A nanobody against a GIY-YIG domain-containing protein

Target sequence: MNSGIAQPGKAEPQWYLYLLECQRGTYTGITNNLAKRYQAHCTGKGARYTRANPPIALLGAEPFEDRAAASRAEYQLKQQTPSQKRRWAKQWPIQLDAH

Starting nanobody, numbered sequentially along the chain: QVQLQESGGGLVQPGGSLRLSCSASGSLSEFSIMGWYRQALGKQRELVANIGEDGNINYIDSVKGRFTISRDNAKNMVYLQMNSLKPEDTAVYFCNARDFTESGFGRIKVYWGQGTQVTVSS

Predicted complex (target, then binder):
Amino acid sequence: MNSGIAQPGKAEPQWYLYLLECQRGTYTGITNNLAKRYQAHCTGKGARYTRANPPIALLGAEPFEDRAAASRAEYQLKQQTPSQKRRWAKQWPIQLDAH
Amino acid sequence: QVQLQESGGGLVQPGGSLRLSCSASGSLSEFSIMGWYRQALGKQRELVANIGEDGNINYIDSVKGRFTISRDNAKNMVYLQMNSLKPEDTAVYFCNARDFTESGFGRIKVYWGQGTQVTVSS
């Protein structure tokens, strides 16, 4: 099981398609390391778009078997409206432990 | 668990300076992000600045050149130096930390401080 939860002892990275909420609009991307990629986006090292338009939240992430599958899904998701992207993200939520 | 405590807020005149501090009790991972948010009366909480454990920084446009965020990982401290303060900077400022579990995937721990009031008024 690799639903965005790493298991101890696993060496192979899981690929993800993810959606960020930014100050204005959303950002769609793929990665094999959600934590590192999210940190990069938040701190101005992820993409030009997110440097100018910082992320507010990681809305969701769907796991994929490999990069090619994630890339195909990315292409399809980028064709959708902001509302449709947000509905997709709700099917693949990131668990938040608020404190 | 991580707990955040802010200090350094207060009342200043326009053009003045304040330095906010936030201490974190507990450990944060190499992927953690600490930052400052603010909430003016009647408005939604907004990001001011983020800093990663790796030292990378991002600011919103309205504070660039006036505010400086810094982080001391050894002391689990984050700071916000606020210079050239304007009345529109008046808000409650909240320290925030975001971190993934040790497993690093699918779960984000989000921590907030209680907030510290900054008032910029003649």

All structures and changes in binding described here are computational predictions, not experimental observations.

1. The first step made the replacement I57T in the nanobody's CDR2, where the isoleucine only grazed target T43. Predicted affinity increased, and the variant became the parent sequence. T57 lay at the fringe of target T43 and G44 without engaging either firmly. A small polar side chain may have suited this edge of the interface, but such faint contacts did not explain the gain.

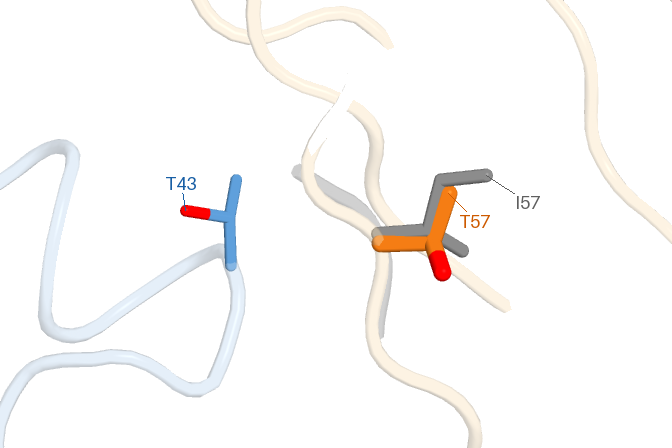
I57T beside target T43, with the old side chain in gray, the new one in orange and the target in blue. Dashes in these pictures mark polar contacts in a single prediction; some don't hold up in repeat predictions, and the text doesn't count them.

2. R107Y replaced a CDR3 arginine that lay against target Q95 and D97 and formed a salt bridge with the latter. The result was a large predicted loss, and the parent sequence was kept. Y107 touched only target Q95, and the hydrogen bond from binder Q1 to target H99 disappeared. With the loop as it then stood, the charge pair probably helped hold CDR3 against this target strand, and a neutral ring could not supply it.

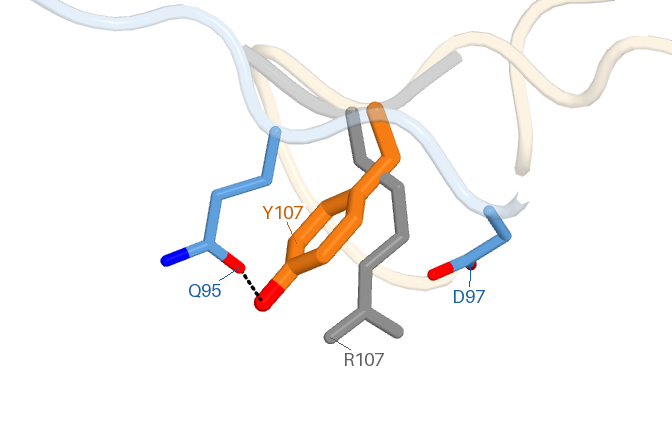
R107Y with target Q95 and D97.

3. I33L/N56S/R98A changed all three CDRs. Binder I33 had rested on Y38, Q39 and C42 of a target helix, N56 had touched target K45, and R98 had hydrogen-bonded to target Y38 and the backbone of target I56. Predicted affinity decreased sharply, so the replacements were dropped. The model could not place this variant with confidence. Alanine cannot make the arginine's side-chain hydrogen bonds, and leucine branches differently from isoleucine, but the loss could not be assigned to any one change.

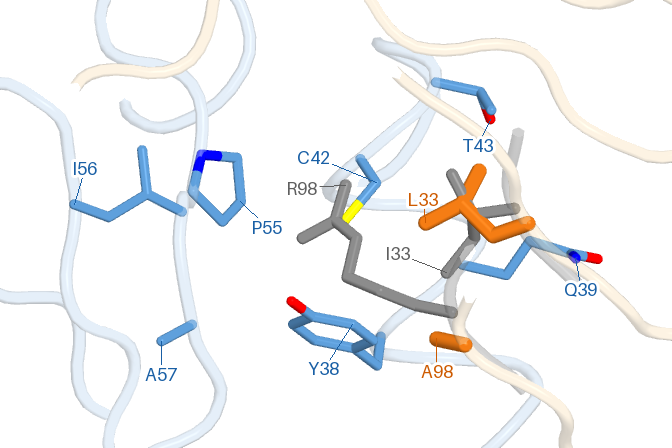
I33L and R98A near target Y38, Q39, C42 and I56.

4. The next step was F31W/I108V/Y111F. In CDR1, F31 had packed against target A35 and K36, with a backbone hydrogen bond to target Q39. In CDR3, I108 had sat among target Y38, L58, I94 and L96 while its backbone paired with target Q95 and D97, and Y111 had leaned on target H99. A large predicted loss left the parent sequence in place. Again no reliable complex emerged. Although each replacement was conservative, a bulkier ring at 31 or an underfilled hydrophobic patch at 108 could have disturbed the fit.

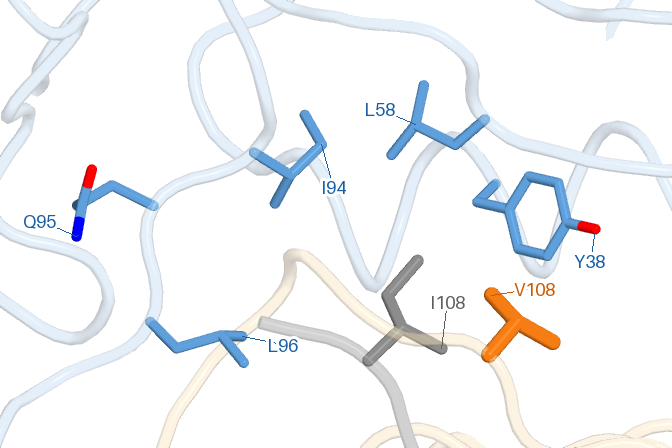
I108V among target Y38, L58, I94, Q95 and L96.

5. I108W changed that same CDR3 isoleucine alone, in its patch of target Y38, L58, I94 and L96. Predicted affinity decreased, and the isoleucine stayed. W108 preserved the backbone pairing and most of the packing, but no longer reached target L58. The broad, flat indole probably fitted less well than a compact branched side chain, suggesting that shape mattered here as well as hydrophobicity.

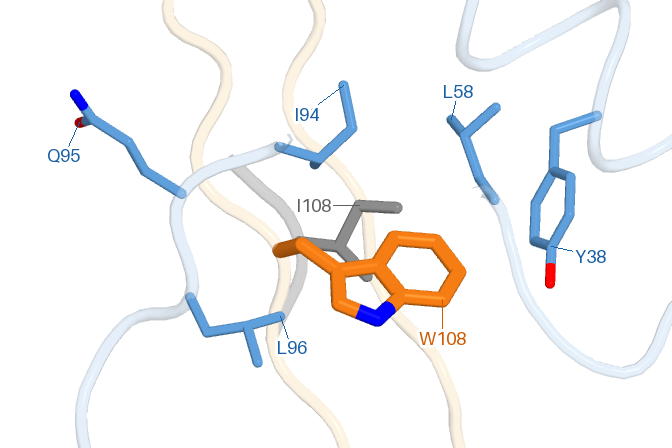
I108W with target Y38, L58, I94, Q95 and L96.

6. E30I/F100L/I108L combined one CDR1 replacement with two in CDR3. Binder E30 had made a backbone hydrogen bond to target Q39, F100 had covered target L34, A35 and Y38, and I108 had joined the hydrophobic patch to the strand pairing. The variant showed a large predicted loss and was set aside. I30 made no lasting contact, L100 lost target L34, and L108 lost target Y38 and L58 along with the backbone bond to target D97. Binder F31 and Q1 also gave up contacts, while binder N58 gained a hydrogen bond to the backbone of target C42. The interface seemed to have loosened at both helix and strand, with no single replacement clearly responsible.

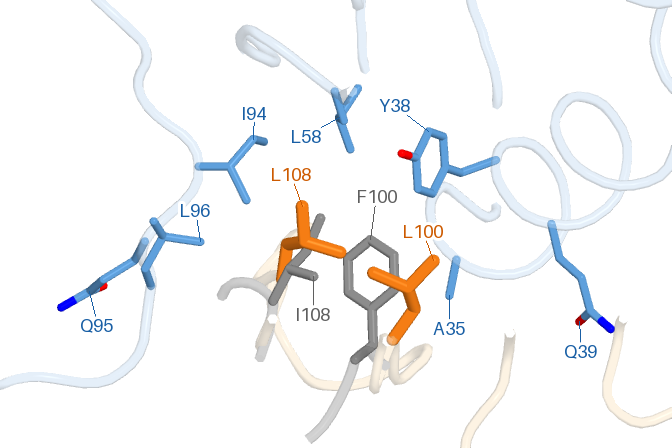
I108L and F100L near target A35, Y38, L58, I94 and L96.

7. N58L/R98Q/F100R came next. In CDR2, N58 had touched target T43 and G44 and hydrogen-bonded to the backbone of target R51. Binder R98 had bonded to target Y38 and I56, and F100 had covered target L34, A35 and Y38. Predicted affinity decreased steeply, and none of the three was retained. L58 on the binder packed more widely, reaching target C42 and P54, but lost the hydrogen bond. Q98 held target Y38 but not I56, and R100 kept only target A35. Binder G106 lost its backbone bond to target Q95, and the salt bridge to target D97 passed from binder R107 to K109. A charge on the largely nonpolar helix face may have unsettled CDR3, though the missing hydrogen bonds could also have contributed.

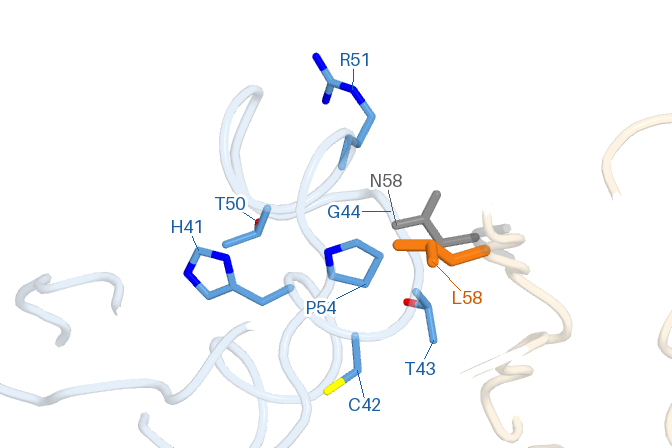
N58L near target C42, T43, G44, R51 and P54.

8. F105P/G106L/R107Y rewrote a short stretch of CDR3. F105 had touched target Y16, G106 had paired through its backbone with target Q95, and R107 had made the salt bridge to target D97. This produced a predicted gain, and all three entered the parent sequence. P105 contacted target Y16 and L34, L106 added packing on target Y16 while keeping the backbone bond, and Y107 lay against target Q95 and D97. Binder L47 and N58 also picked up contacts. Introducing proline and removing glycine may have stiffened the loop in a useful shape. Since R107Y alone had been costly in step 2, the changes at 105 and 106 apparently offset it or altered its setting.

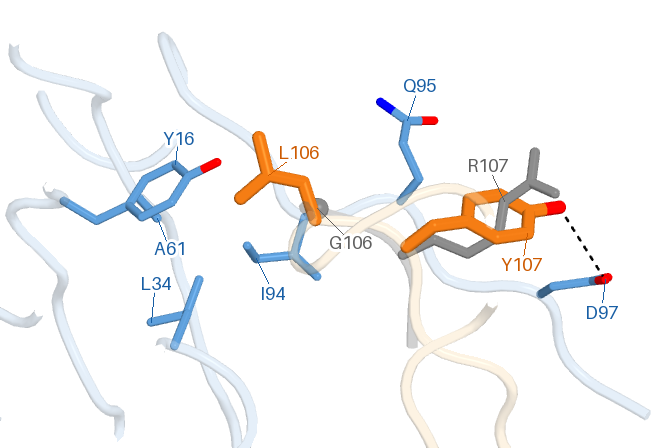
G106L and R107Y with target Y16, I94, Q95 and D97.

9. S32P/L106D replaced a CDR1 serine whose backbone bonded to target Q39, along with the CDR3 leucine that touched target Y16 and paired with target Q95. The predicted loss was large, and the parent sequence stood. No dependable binding arrangement was found. Proline restricts the backbone and has no amide hydrogen to donate, while aspartate would bring a charge close to target Y16 and I94. Either could have been disruptive.

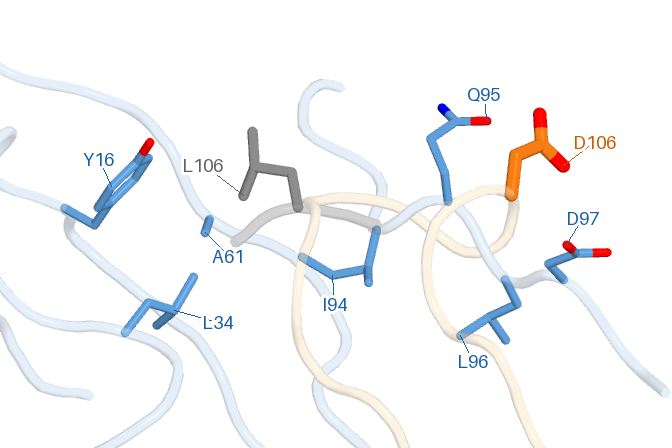
L106D laid onto the parent sequence's pose, near target Y16, A61, I94 and Q95.

10. N56S/Y107R shortened the CDR2 residue touching target K45 and restored arginine where tyrosine had lain on target Q95 and D97. Predicted affinity increased, and both replacements were carried forward. S56 still touched target K45, while R107 hydrogen-bonded to target Q95 and recovered the salt bridge with D97. Those polar contacts offered a plausible reason for the gain, although the serine's share was not isolated.

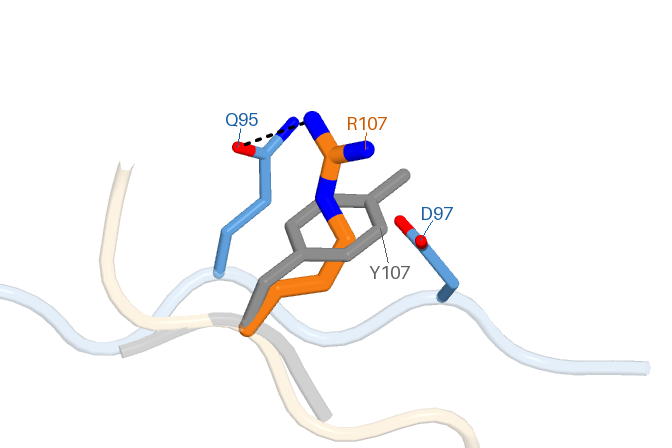
Y107R with target Q95 and D97.

11. In E30D/L106I/Y111S, the outgoing binder residues were E30, with its backbone bond to target Q39, L106, by then packed on target Y16 and I94, and Y111, which rested on target H99. A predicted loss followed, so the parent sequence was unchanged. D30 kept its bond and I106 kept its contacts while adding target L34, but S111 hardly reached target H99. New hydrogen bonds from binder S56 and R98 did not compensate. Losing the ring against the histidine was the likeliest cause, though not the only possible one.

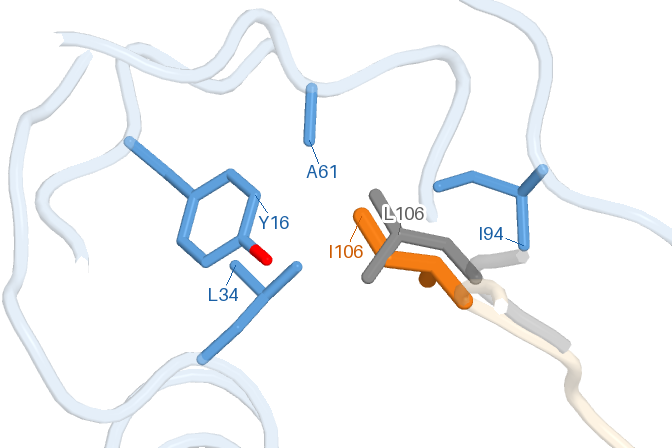
L106I with target Y16, L34, A61 and I94.

12. Y111Q altered only the CDR3 tyrosine on target H99. Predicted affinity decreased, and the tyrosine was retained. Q111 still touched the histidine, but binder E30 and F31 lost their hold on the target helix, even as binder Q1, S56 and E102 gained contacts. Together with step 11, this suggested that an aromatic ring supported the end of the paired strand better than a smaller polar side chain. The contacts did not show why CDR1 responded.

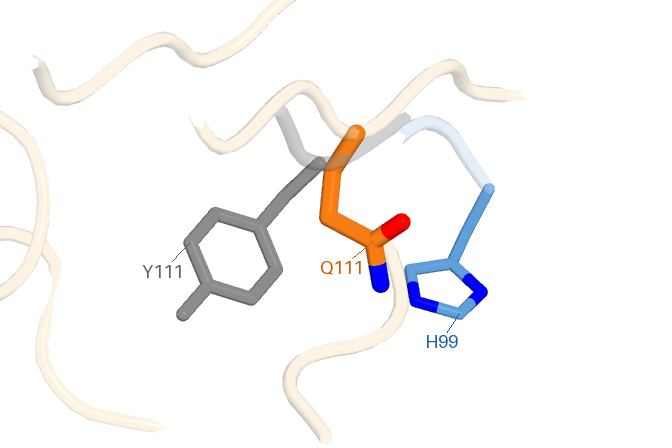
Y111Q beside target H99.

13. D54S/R107Y paired a CDR2 position that had no persistent target contact with the arginine bonded to target Q95 and D97. Predicted affinity was essentially unchanged, and the parent sequence was kept. S54 remained out of contact, Y107 touched only target Q95, and binder F100 lost target L34, while binder Q1 and F31 each added a contact. The salt bridge was therefore dispensable in this variant, unlike in step 2. The rebuilt loop may have depended on it less, or D54S may have masked its loss.

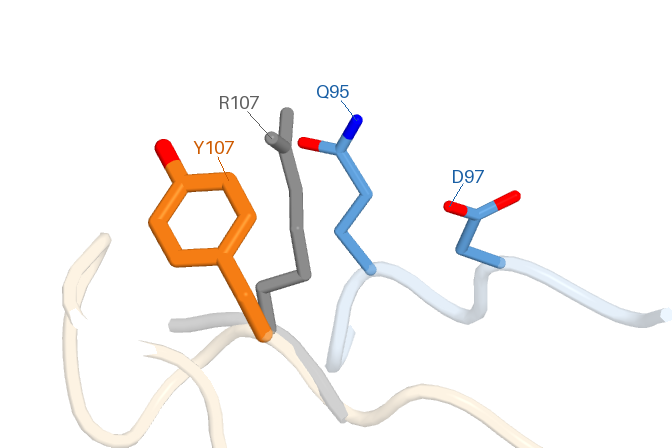
R107Y alongside target Q95 and D97.

14. F31P/I33L changed the CDR1 residues lying along the target helix, F31 on target A35 and K36 and I33 on target Y38, Q39 and C42. The outcome was a predicted loss, and neither was adopted. P31 had no stable contact and L33 retained only target C42. The hydrogen bonds from binder E30 to target Q39 and from binder R98 to target Y38 also vanished, and binder F100 shifted from target L34 toward Q39. CDR1 appeared to have lost its fit to the helix, through the proline, the altered branching or both.

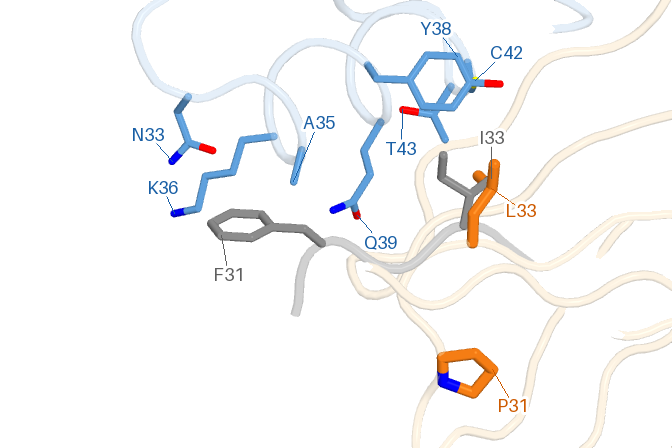
I33L and F31P along target A35, K36, Y38, Q39 and C42.

15. S56G/F100M/L106N replaced binder residues that had touched target K45 (S56), target L34, A35, Y38 and L58 (F100), and target Y16 and I94 (L106). There was no appreciable predicted gain or loss, and the parent sequence remained. G56 only brushed the target, while M100 kept the helix contacts but not target L58. N106 preserved the pairing with target Q95 and traded its packing for a hydrogen bond to the backbone of target A61. Flexible, nonpolar methionine seemed a workable substitute for the ring, and the new bond may have made up for the leucine.

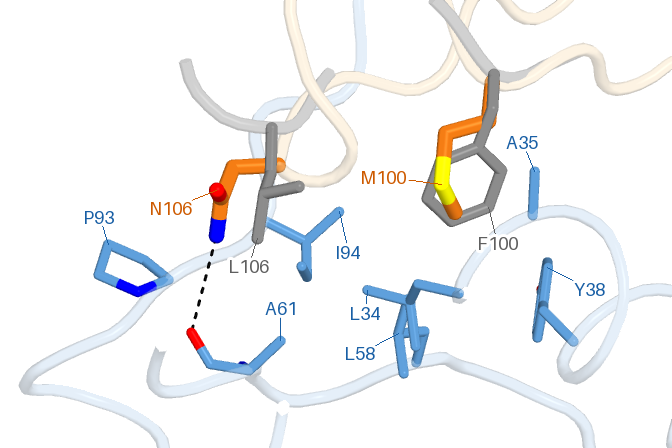
L106N and F100M near target L34, A35, Y38, L58, A61 and I94.

16. F31T/F100Y changed the binder phenylalanines on target A35 and K36 and on target L34, A35, Y38 and L58, respectively. Predicted affinity decreased, and both phenylalanines stayed. T31 touched the same residues as before, and Y100 lost only target L58, as M100 had without a net penalty. The contacts thus explained little, although threonine offered less nonpolar surface and the tyrosine hydroxyl may have been awkward to bury.

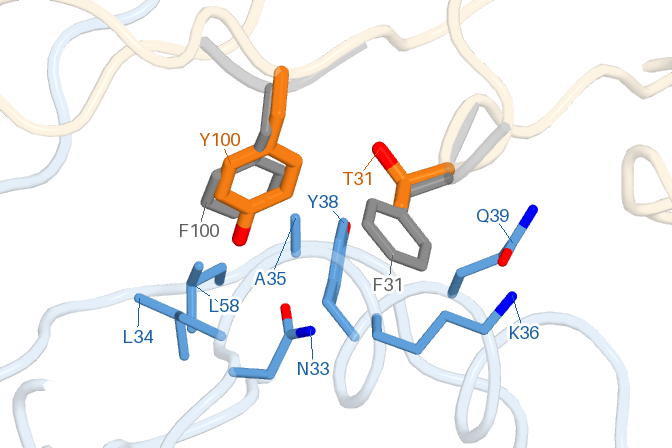
F100Y and F31T with target L34, A35, K36, Y38 and L58.

The best design was the one from step 10, carrying N56S/I57T/F105P/G106L. It had a confidently modelled interface and a large predicted gain over the starting nanobody.

Final sequence: QVQLQESGGGLVQPGGSLRLSCSASGSLSEFSIMGWYRQALGKQRELVANIGEDGSTNYIDSVKGRFTISRDNAKNMVYLQMNSLKPEDTAVYFCNARDFTESGPLRIKVYWGQGTQVTVSS

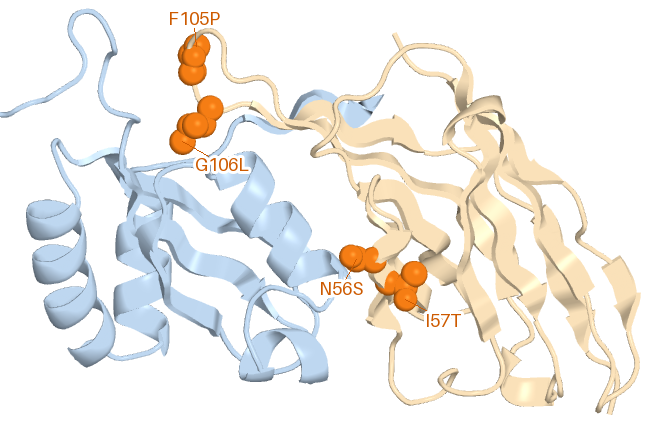
The final complex, with the target in pale blue, the binder in pale orange and the side chains that differ from the start as orange spheres.

The predictions favored a binder that held two target surfaces together. On the strand from target Q95 to H99, they favored backbone pairing through binder positions 106, 108 and 110, with isoleucine at 108 against target L58, I94 and L96 and tyrosine at 111 against target H99. Proline at binder 105 and leucine at 106 were favored in combination, although asparagine at 106 was tolerated in one variant. Arginine at 107 complemented target D97 and was the safer choice, but its value depended on the rest of the sequence.

On the helix from target L34 to T43, the predictions favored nonpolar binder side chains, namely F31, I33 and F100, with methionine a possible alternative at 100. These were supported by CDR1 backbone bonds to target Q39 and a hydrogen bond from binder R98 to target Y38. At the CDR2 edge, near target T43 to K45, the favored binder residues were small and polar: S56, T57 and N58.

The clearest things to avoid, by prediction, were tryptophan at binder 108 and glutamine at 111. Evidence from combined replacements also counted against valine or leucine at 108, proline at 31 or 32, leucine at 33, a shorter side chain at 98, arginine at 100 and aspartate at 106.